# Edits to a minibinder against an Mrr domain-containing protein

The target is a restriction endonuclease type IV Mrr domain-containing protein from Actinomycetes.

Target sequence: MNTAVESQGPDRRADSIQAFMARYLGENQIFDVLIDDDRSGEAADLVGIRIDGGDLHIMLVHCKYSSKPDAGSRLKDLYEDCGQAMRGARWRDNAALPLLEHLDRRAAGYTRRFGGTAFEIGDREMLFQITQQASLLFPRFTTIIAQPGLSIGSASDEQLRLIAGAASYVQTVTKGRFEVYGSV

Starting binder sequence: NDDDDDFPFGTFPRLRVSREDGELVVRVTVTDRDDDDTEEVTFEARTTSTDAEAIAAQFRVLLELLRARMQ

The two are predicted to dock like this:
């Protein structure tokens, strides 16, 4: 058996990062729903939802891993991940209800296609109950970029400018938290 | 049983930007793993600007503080 580090190529490594983030987030935070929305037309690779008081907390997680070790490929992957984060932030503009309805359709499609569940935590009934309450809640967004190929301590000026641009955009659009998870 | 030590809060180095009390708070967090110990170190700065260049400047300052701490 090859180690998970080197044997499987970009699609499996990307799935490994997403699976790791789902496990990490599920073990370290509280969610009513944590759902895999990773496909064309997605809001994010993972979406976490929790009702807390009058707030509807929505976490959008974007994962990207370069299969190539060179600096150019790592920057390209960071650029793409930042782009996905900025596109995902637009869900705030349309209120929470369209996002919740999108996720329900995606979960149903996942089951139809693969026979299992898209939910790491919760289920469609929980998502339905959240959706019924959504108009009474204030949406709070957190956007996460997970980029294990990015050394935080050694980030170049160009990488920092990309991250800062995405942070500025996401903060302006959502007023919510923006985080980049890296290495080192 | 140390298998779960890899998943405590703050095991990933991260950059964070959040809004607190009308200010933008910029943070850099890293894990300083030394021998069997894990230490999380966070530096933060505050600004009223959401401009990308202001945020980038804060990241640079915080990373310089981090590098000095780690020497």
């Amino acid at each position: 058996m090859n180690t998970a580090v080197e044997s499987q190529g970009p699609d499996r490594r990307a799935d490994s990062i997403q699976a790791f983030m789902a496990r990490y987030l599920g073990e370290n935070q509280i969610f009513d729903v944590l759902i895999d929305d990773d496909r064309s037309g997605e809001a994010a690779d993972l979406v976490g939802i929790r009702i807390d008081g009058g707030d509807l907390h929505i976490m959008l997680v974007h994962c990207k891993y370069s299969s190539k070790p060179d600096a150019g490929s790592r920057l390209k992957d960071l650029y793409e991940d930042c782009g996905q984060a900025m596109r995902g932030a637009r869900w705030r503009d349309n209120a929470a209800l369209p996002l919740l309805e999108h996720l329900d359709r995606r979960a149903a499609g996942y089951t139809r296609r693969f026979g299992g569940t898209a939910f790491e935590i919760g289920d469609r009934e929980m998502l339905f109950q959240i959706t019924q309450q959504a108009s009474l809640l204030f949406p709070r967004f957190t956007t996460i970029i997970a980029q294990p190929g990015l050394s935080i301590g050694s980030a170049s000026d160009e990488q920092l400018r990309l991250i800062a641009g995405a942070a500025s955009y996401v903060q302006t659009v959502t007023k919510g938290r923006f985080e980049v998870y890296g290495s080192v | 049983n140390d298998d779960d030590d890899d998943f405590p809060f703050g095991t990933f180095p991260r950059l964070r930007v959040s809004r607190e009390d009308g200010e933008l708070v910029v943070r850099v967090t890293v894990t300083d793993r030394d021998d069997d110990d894990t230490e999380e170190v966070t530096f933060e700065a505050r600004t009223t600007s959401t401009d990308a260049e202001a945020i980038a400047a804060q990241f640079r300052v915080l990373l310089e503080l981090l590098r000095a701490r780690m020497q």

All structures and binding changes described here are computed predictions, not measurements.

## 1. L15E/L24I/T31P

With L15E/L24I/T31P, the binder's predicted hold on the target loosens sharply, and no reliable complex emerges. Binder L15 originally rests against target I152 and I163 and forms a backbone hydrogen bond with V180, while binder L24 meets target Q171. Burying a charge at position 15 is probably costly, but proline could also disrupt the binder's second strand at position 31. The starting design is kept.

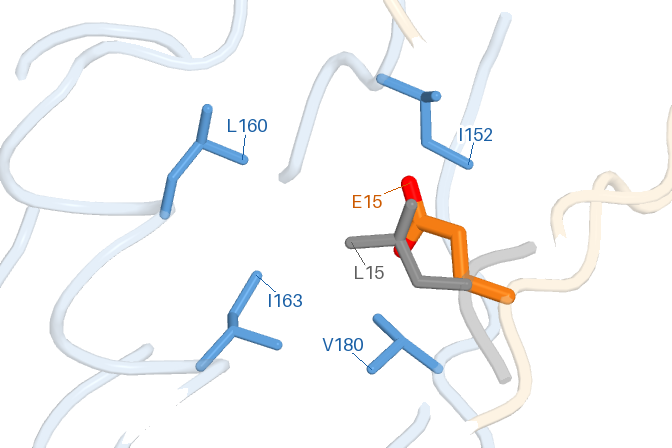
L15E is shown with target I152, L160, I163 and V180, with the old side chain gray, the new one orange and target residues blue. Only one of the repeated predictions is pictured each time, with dashes for its possible hydrogen bonds; only those that persist from model to model count as bonds in the text.

## 2. P8L/V17T/R19H

P8L/V17T/R19H seems not to matter for predicted binding. Binder L8 finds target F20. T17 keeps the backbone hydrogen bond to target F178 and trades valine's packing on A167 for hydrogen bonds to Q171. H19 lies against target K175, where arginine had brought like charges together. The new contacts yield no net gain, and the starting design stays.

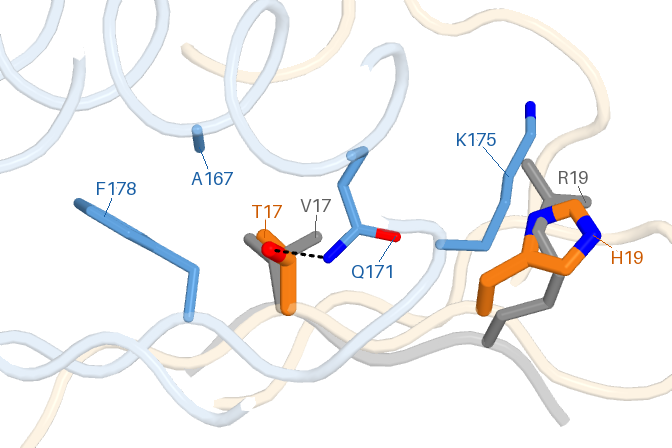
V17T and R19H are shown with target A167, Q171, K175 and F178.

## 3. V17A/R19H/F59L

Under V17A/R19H/F59L, predicted affinity goes down steeply. Binder A17 still pairs with the backbone of target F178 but no longer reaches A167. In the binder's helix, F59 covers target L160, I163 and A164, whereas leucine retains only A164. Since R19H was tolerated in mutant 2, lost hydrophobic bulk at 17, 59 or both is the likelier cause.

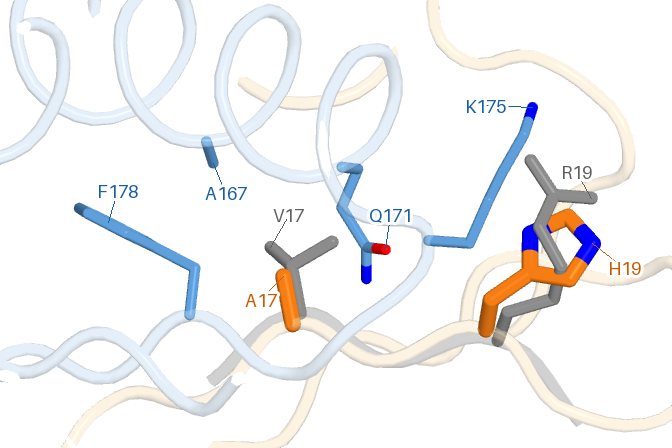
V17A and R19H are shown with target A167, Q171, K175 and F178.

## 4. R19P

R19P is predicted to be favorable for binding. In the binder's first strand, an arginine close to the positively charged target K175 gives way to a proline that nestles against G176 and R177. Binder I55 also reaches target A167, although the salt bridge from binder R16 to target E179 is lost. Relief of repulsion may help, but histidine brought no gain in its mutants, so proline's shape or rigidity probably matters too. This becomes the best design so far.

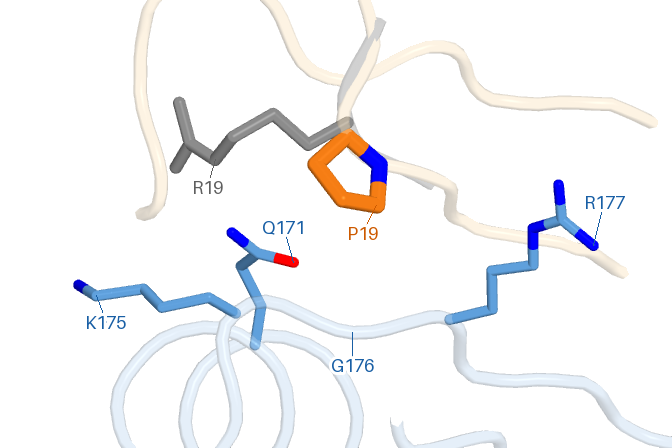
R19P is shown with target Q171, K175, G176 and R177.

## 5. F12K/L15I/A52L

With F12K/L15I/A52L, the modelled hold on the target tightens. Binder I15 preserves leucine's contacts with target I152 and I163 and adds packing on V180; β-branched residues generally suit strands. In the helix, L52 settles on target A164 and G165, which alanine only grazed.

K12 gives up phenylalanine's packing on target Y24 and Y181, and the surrounding loop shifts: binder T11 hydrogen-bonds to Y24, and P13 moves onto target E179 and Y181. No edit can be credited alone. All three join R19P in the best design so far.

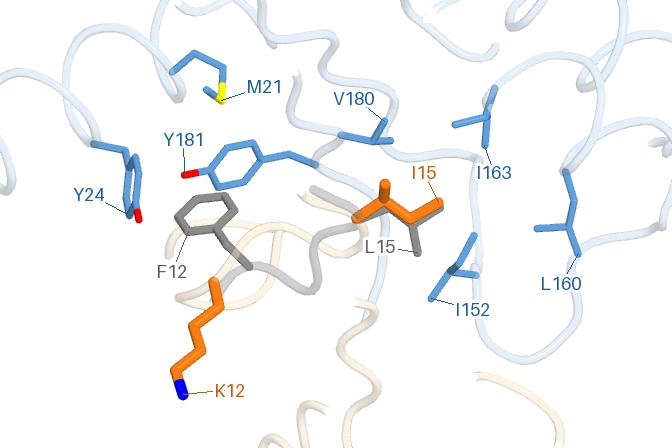
L15I and F12K are shown with target M21, Y24, I152, L160, I163, V180 and Y181.

## 6. P8L

P8L seems to hurt predicted binding badly. Binder P8 touches target M1 and F20, while leucine lies on F20 and Y24. The neighboring binder F9 leaves target A146, Y181 and G182 and picks up F20. Displacement of F9 may explain the loss. The same edit was tolerated in mutant 2, so its cost appears to depend on the surrounding sequence.

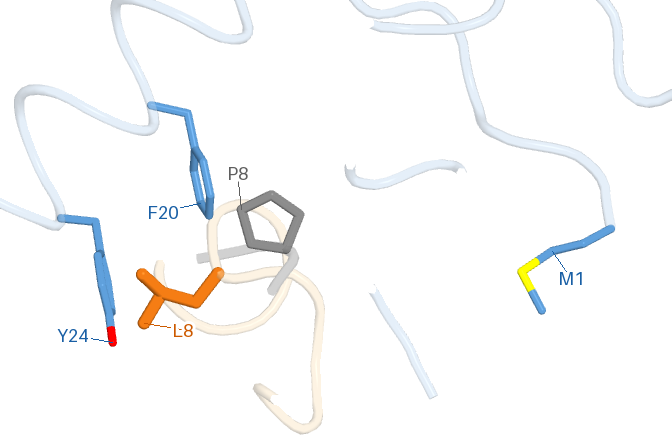
P8L is shown with target M1, F20 and Y24.

## 7. S18T/E53M/L63E

Under S18T/E53M/L63E, computed affinity goes down sharply. Binder T18 gains packing on target R177, but M53 cannot keep glutamate's salt bridge to target R161. L63E replaces a leucine resting on target I152 and L160 with a negative charge near D157. Either helix edit could be responsible, as each removes a chemically well-matched contact.

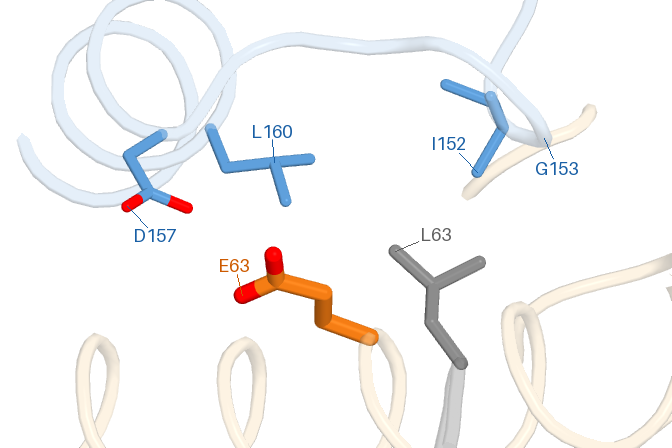
L63E is shown with target I152, G153, D157 and L160.

## 8. F9Y/P13Q/V17Y

F9Y/P13Q/V17Y is predicted to be strongly unfavorable for binding, leaving the binder without a dependable placement. Before the edits, binder F9 sits among target M21, A146, P148, Y181 and G182, P13 lies on E179 and Y181, and V17 fits against A167 and Q171. An added hydroxyl at 9, a looser loop at 13 or a bulky ring at 17 could each be disruptive.

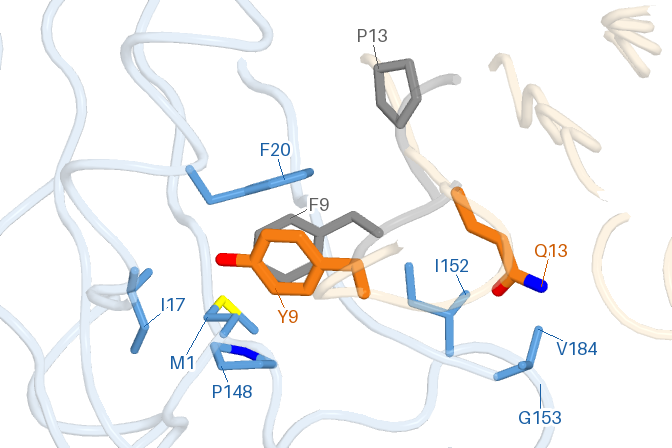
F9Y and P13Q are shown with target M1, I17, F20, P148, I152, G153 and V184.

## 9. D6E/P13F/E53V

With D6E/P13F/E53V, the predicted hold on the target loosens. Position 6 has little contact either way. Binder F13 moves away from proline's site to target L150, S151, I152, G182 and S183, and binder R14 loses its backbone hydrogen bond to target V180. V53 also forfeits the salt bridge to target R161. The broad new aromatic contact apparently fails to repay these losses.

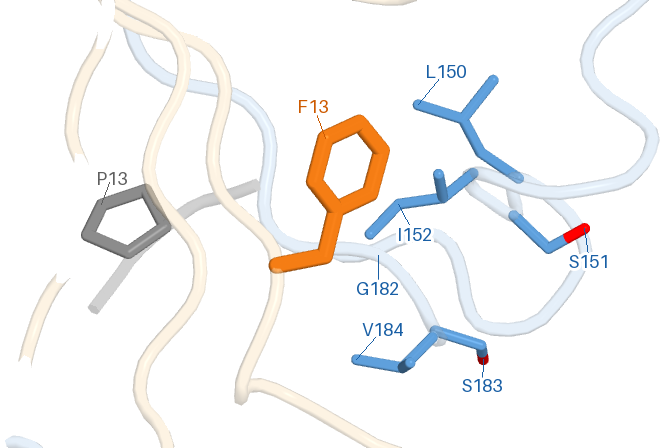
P13F is shown with target L150, S151, I152, G182, S183 and V184, with the old binder laid onto the new pose.

## 10. P8V/T11R/R14Q

P8V/T11R/R14Q seems to make no difference to predicted binding. Binder V8 shifts to target V184, and F9 loses target A146. R11 only brushes target Y24, but binder G10 takes over the hydrogen bond to it. Q14 maintains the backbone pairing with target V180 and adds hydrogen bonds to the backbones of I152 and S183. These replacements may offset the losses, showing that P8 is not indispensable in the model. The edits are not retained.

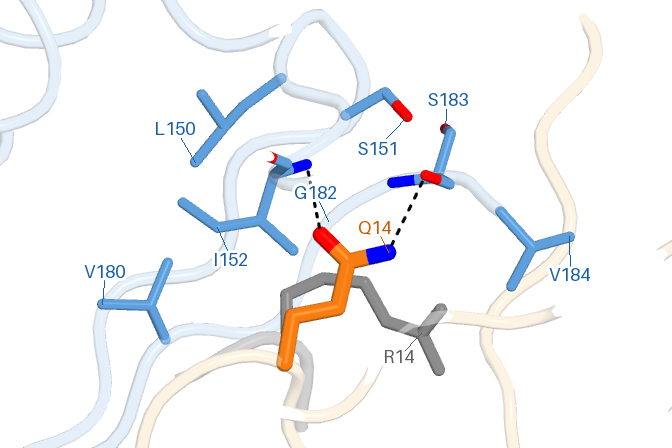
R14Q is shown with target L150, S151, I152, V180, G182, S183 and V184.

## 11. P8Y/R14Y/R16V

Under P8Y/R14Y/R16V, predicted affinity goes down. Binder Y8 also moves to target V184, while Y14 keeps the V180 pairing and hydrogen-bonds to the backbones of S183 and V184. V16 touches target R177 in place of arginine's salt bridge to E179, and binder R27 now lies near the like-charged R177. Because the loop changes resemble those of mutant 10, poorer charge matching is a plausible cause, although mutant 4 improved despite losing that bridge.

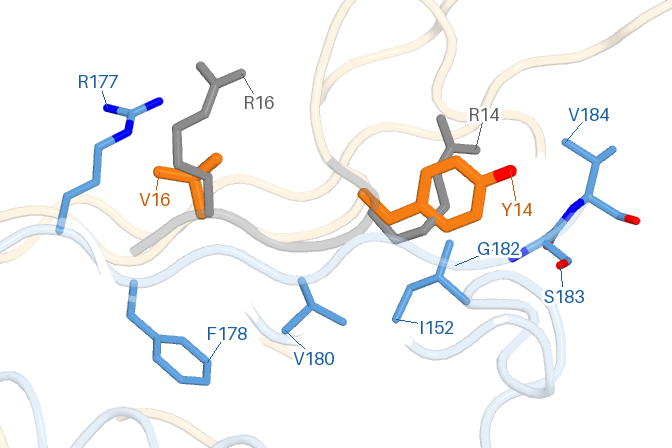
R14Y and R16V are shown with target I152, R177, F178, V180, G182, S183 and V184.

## 12. R67E

R67E is neutral for predicted binding. Binder R67, near the end of the helix, only skims target G153, and glutamate makes no lasting contact. The position is probably too peripheral for its charge to matter, and the edit is not kept.

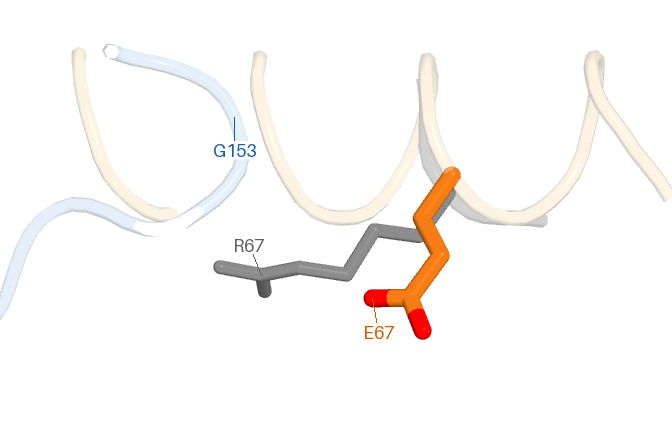
R67E is shown with target G153.

## 13. T50R

With T50R, the computed hold on the target is essentially unchanged. This binder loop position hydrogen-bonds to target S168 through its backbone, which either residue can do. Arginine adds packing on target Q171 without evident benefit, so threonine stays.

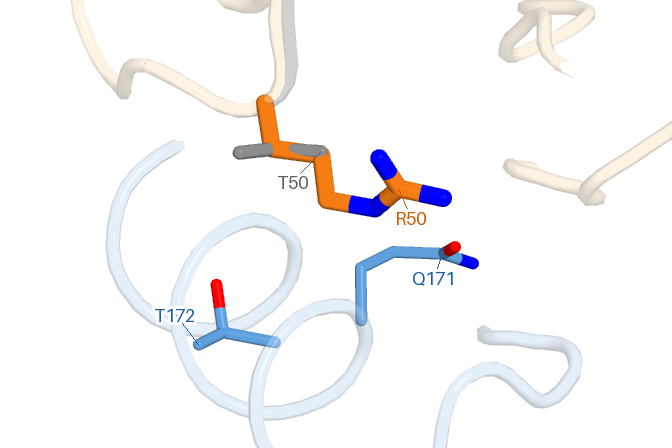
T50R is shown with target Q171 and T172.

## 14. D4V/S18E/R33E

D4V/S18E/R33E seems to have little bearing on predicted binding. Binder V4 and E33 make only glancing contacts. E18 forms a salt bridge with target R177, which serine hardly reached. The charges match, but a pair at the interface edge may gain little over interacting with water. The best design so far is unchanged.

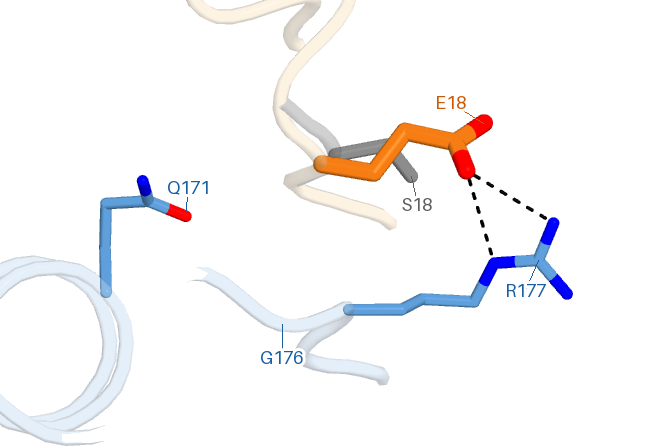
S18E is shown with target Q171, G176 and R177.

## 15. R14I/S18E/T48D

Under R14I/S18E/T48D, predicted affinity holds steady. Binder I14 exchanges packing on target I152 for L150 and V180 while preserving the backbone hydrogen bond to V180. E18 again pairs with target R177, D48 stays off the interface, and binder R60 loses its salt bridge to target D157. With mutant 10, this suggests that the backbone at 14 matters more than the side chain. None of the edits is carried forward.

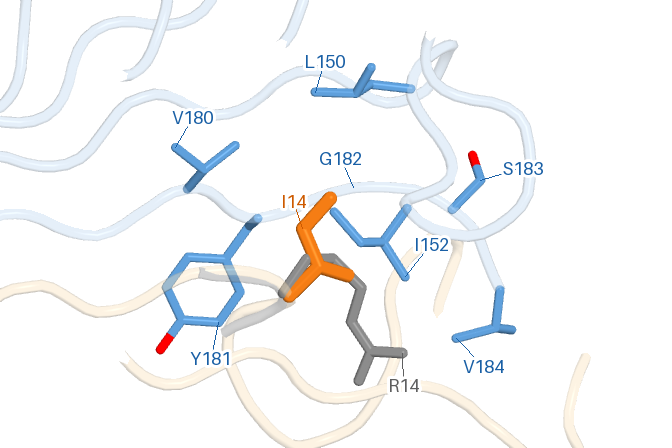
R14I is shown with target L150, I152, V180, Y181, G182, S183 and V184.

## 16. P19Y/L52V/F59I

P19Y/L52V/F59I is highly unfavorable for predicted binding. Binder Y19 lies on target Q171 and K175 instead of G176 and R177. V52 still covers target A164 and G165, but I59 keeps only L160, abandoning I163 and A164. Shrinking F59 again accompanies a large drop, as in mutant 3. Losing proline may contribute, as may placing β-branched residues in a helix.

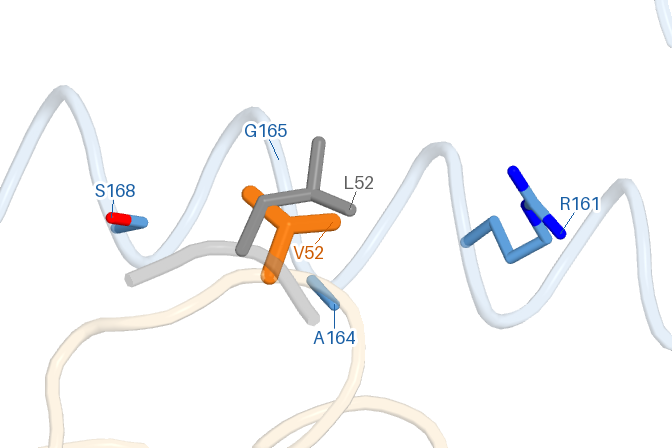
L52V is shown with target R161, A164, G165 and S168.

## 17. I15F/L24W/I55K

With I15F/L24W/I55K, the modelled hold on the target loosens drastically, and no credible bound arrangement is found. Binder I15 had fitted against target I152, I163 and V180, L24 against Q171, and I55 against A164, A167 and S168. Larger rings may overfill the first two sites, while lysine brings a charge to a largely nonpolar helix face. Their separate effects are unresolved.

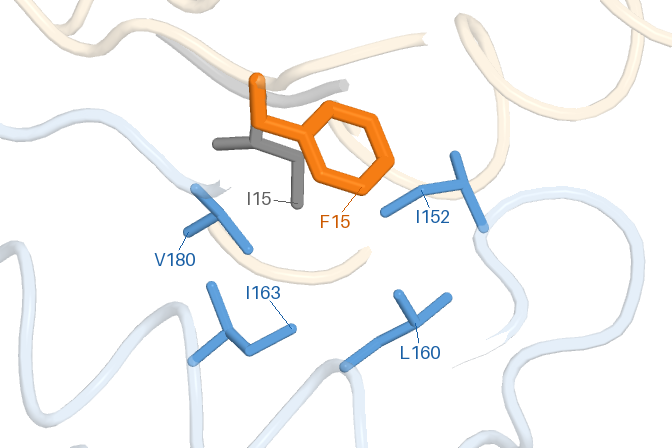
I15F is shown with target I152, L160, I163 and V180.

## 18. P19R

P19R seems to hurt predicted binding severely, with no trustworthy complex remaining. It removes the proline that lies on target G176 and R177 and restores a positive charge at a position near K175. The direction agrees with mutant 4. The contacts do not explain the size of the loss, since the starting design docks with R19.

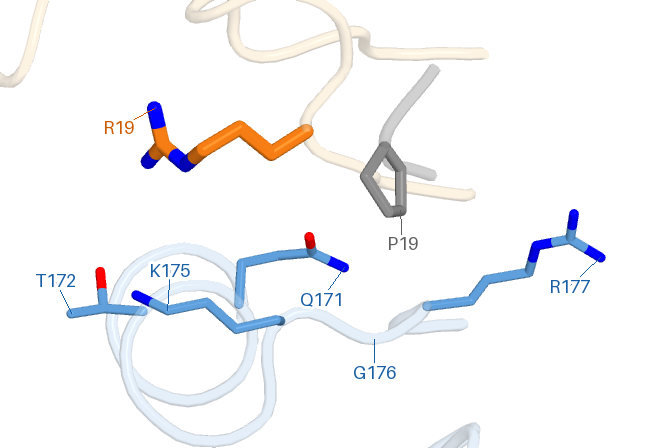
P19R is shown with target Q171, T172, K175, G176 and R177.

## Final design

The best design overall is mutant 5, which carries F12K/L15I/R19P/A52L. It has a confidently modelled interface and is predicted to bind better than the starting design.

Final binder sequence: NDDDDDFPFGTKPRIRVSPEDGELVVRVTVTDRDDDDTEEVTFEARTTSTDLEAIAAQFRVLLELLRARMQ

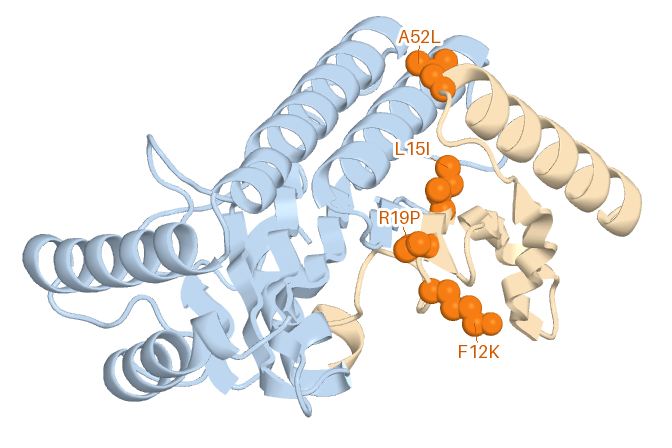
The whole final complex is shown with the target pale blue, the binder pale orange and side chains that differ from the start as orange spheres.

## What the predictions favor

The predictions favor a binder strand that pairs with the target's F178–V180 backbone through positions 14, 15 and 17. Position 15 suits a medium aliphatic side chain such as isoleucine, and 17 a small β-branched one. Position 14 accepts arginine, glutamine or isoleucine. Proline at 19, beside the target's basic K175 and R177, is the clearest individually supported preference.

Against the target helix running from L160 to S168, the modelled interface relies on hydrophobic binder residues L52, I55, F59 and L63, with E53 opposite target R161. In the binder's N-terminal loop, F7 and F9 cover a surface including target M21 and Y181, and proline is the safest choice at 8. Extra contacts at 18 and 50, or charge reversal at 67, bring no predicted gain.

The changes to avoid are arginine at 19 and, in the final loop, leucine at 8. Evidence from combined edits also argues against charges at 15, 55 or 63, large rings at 15 or 17, a smaller side chain at 59, and loss of the acid at 53.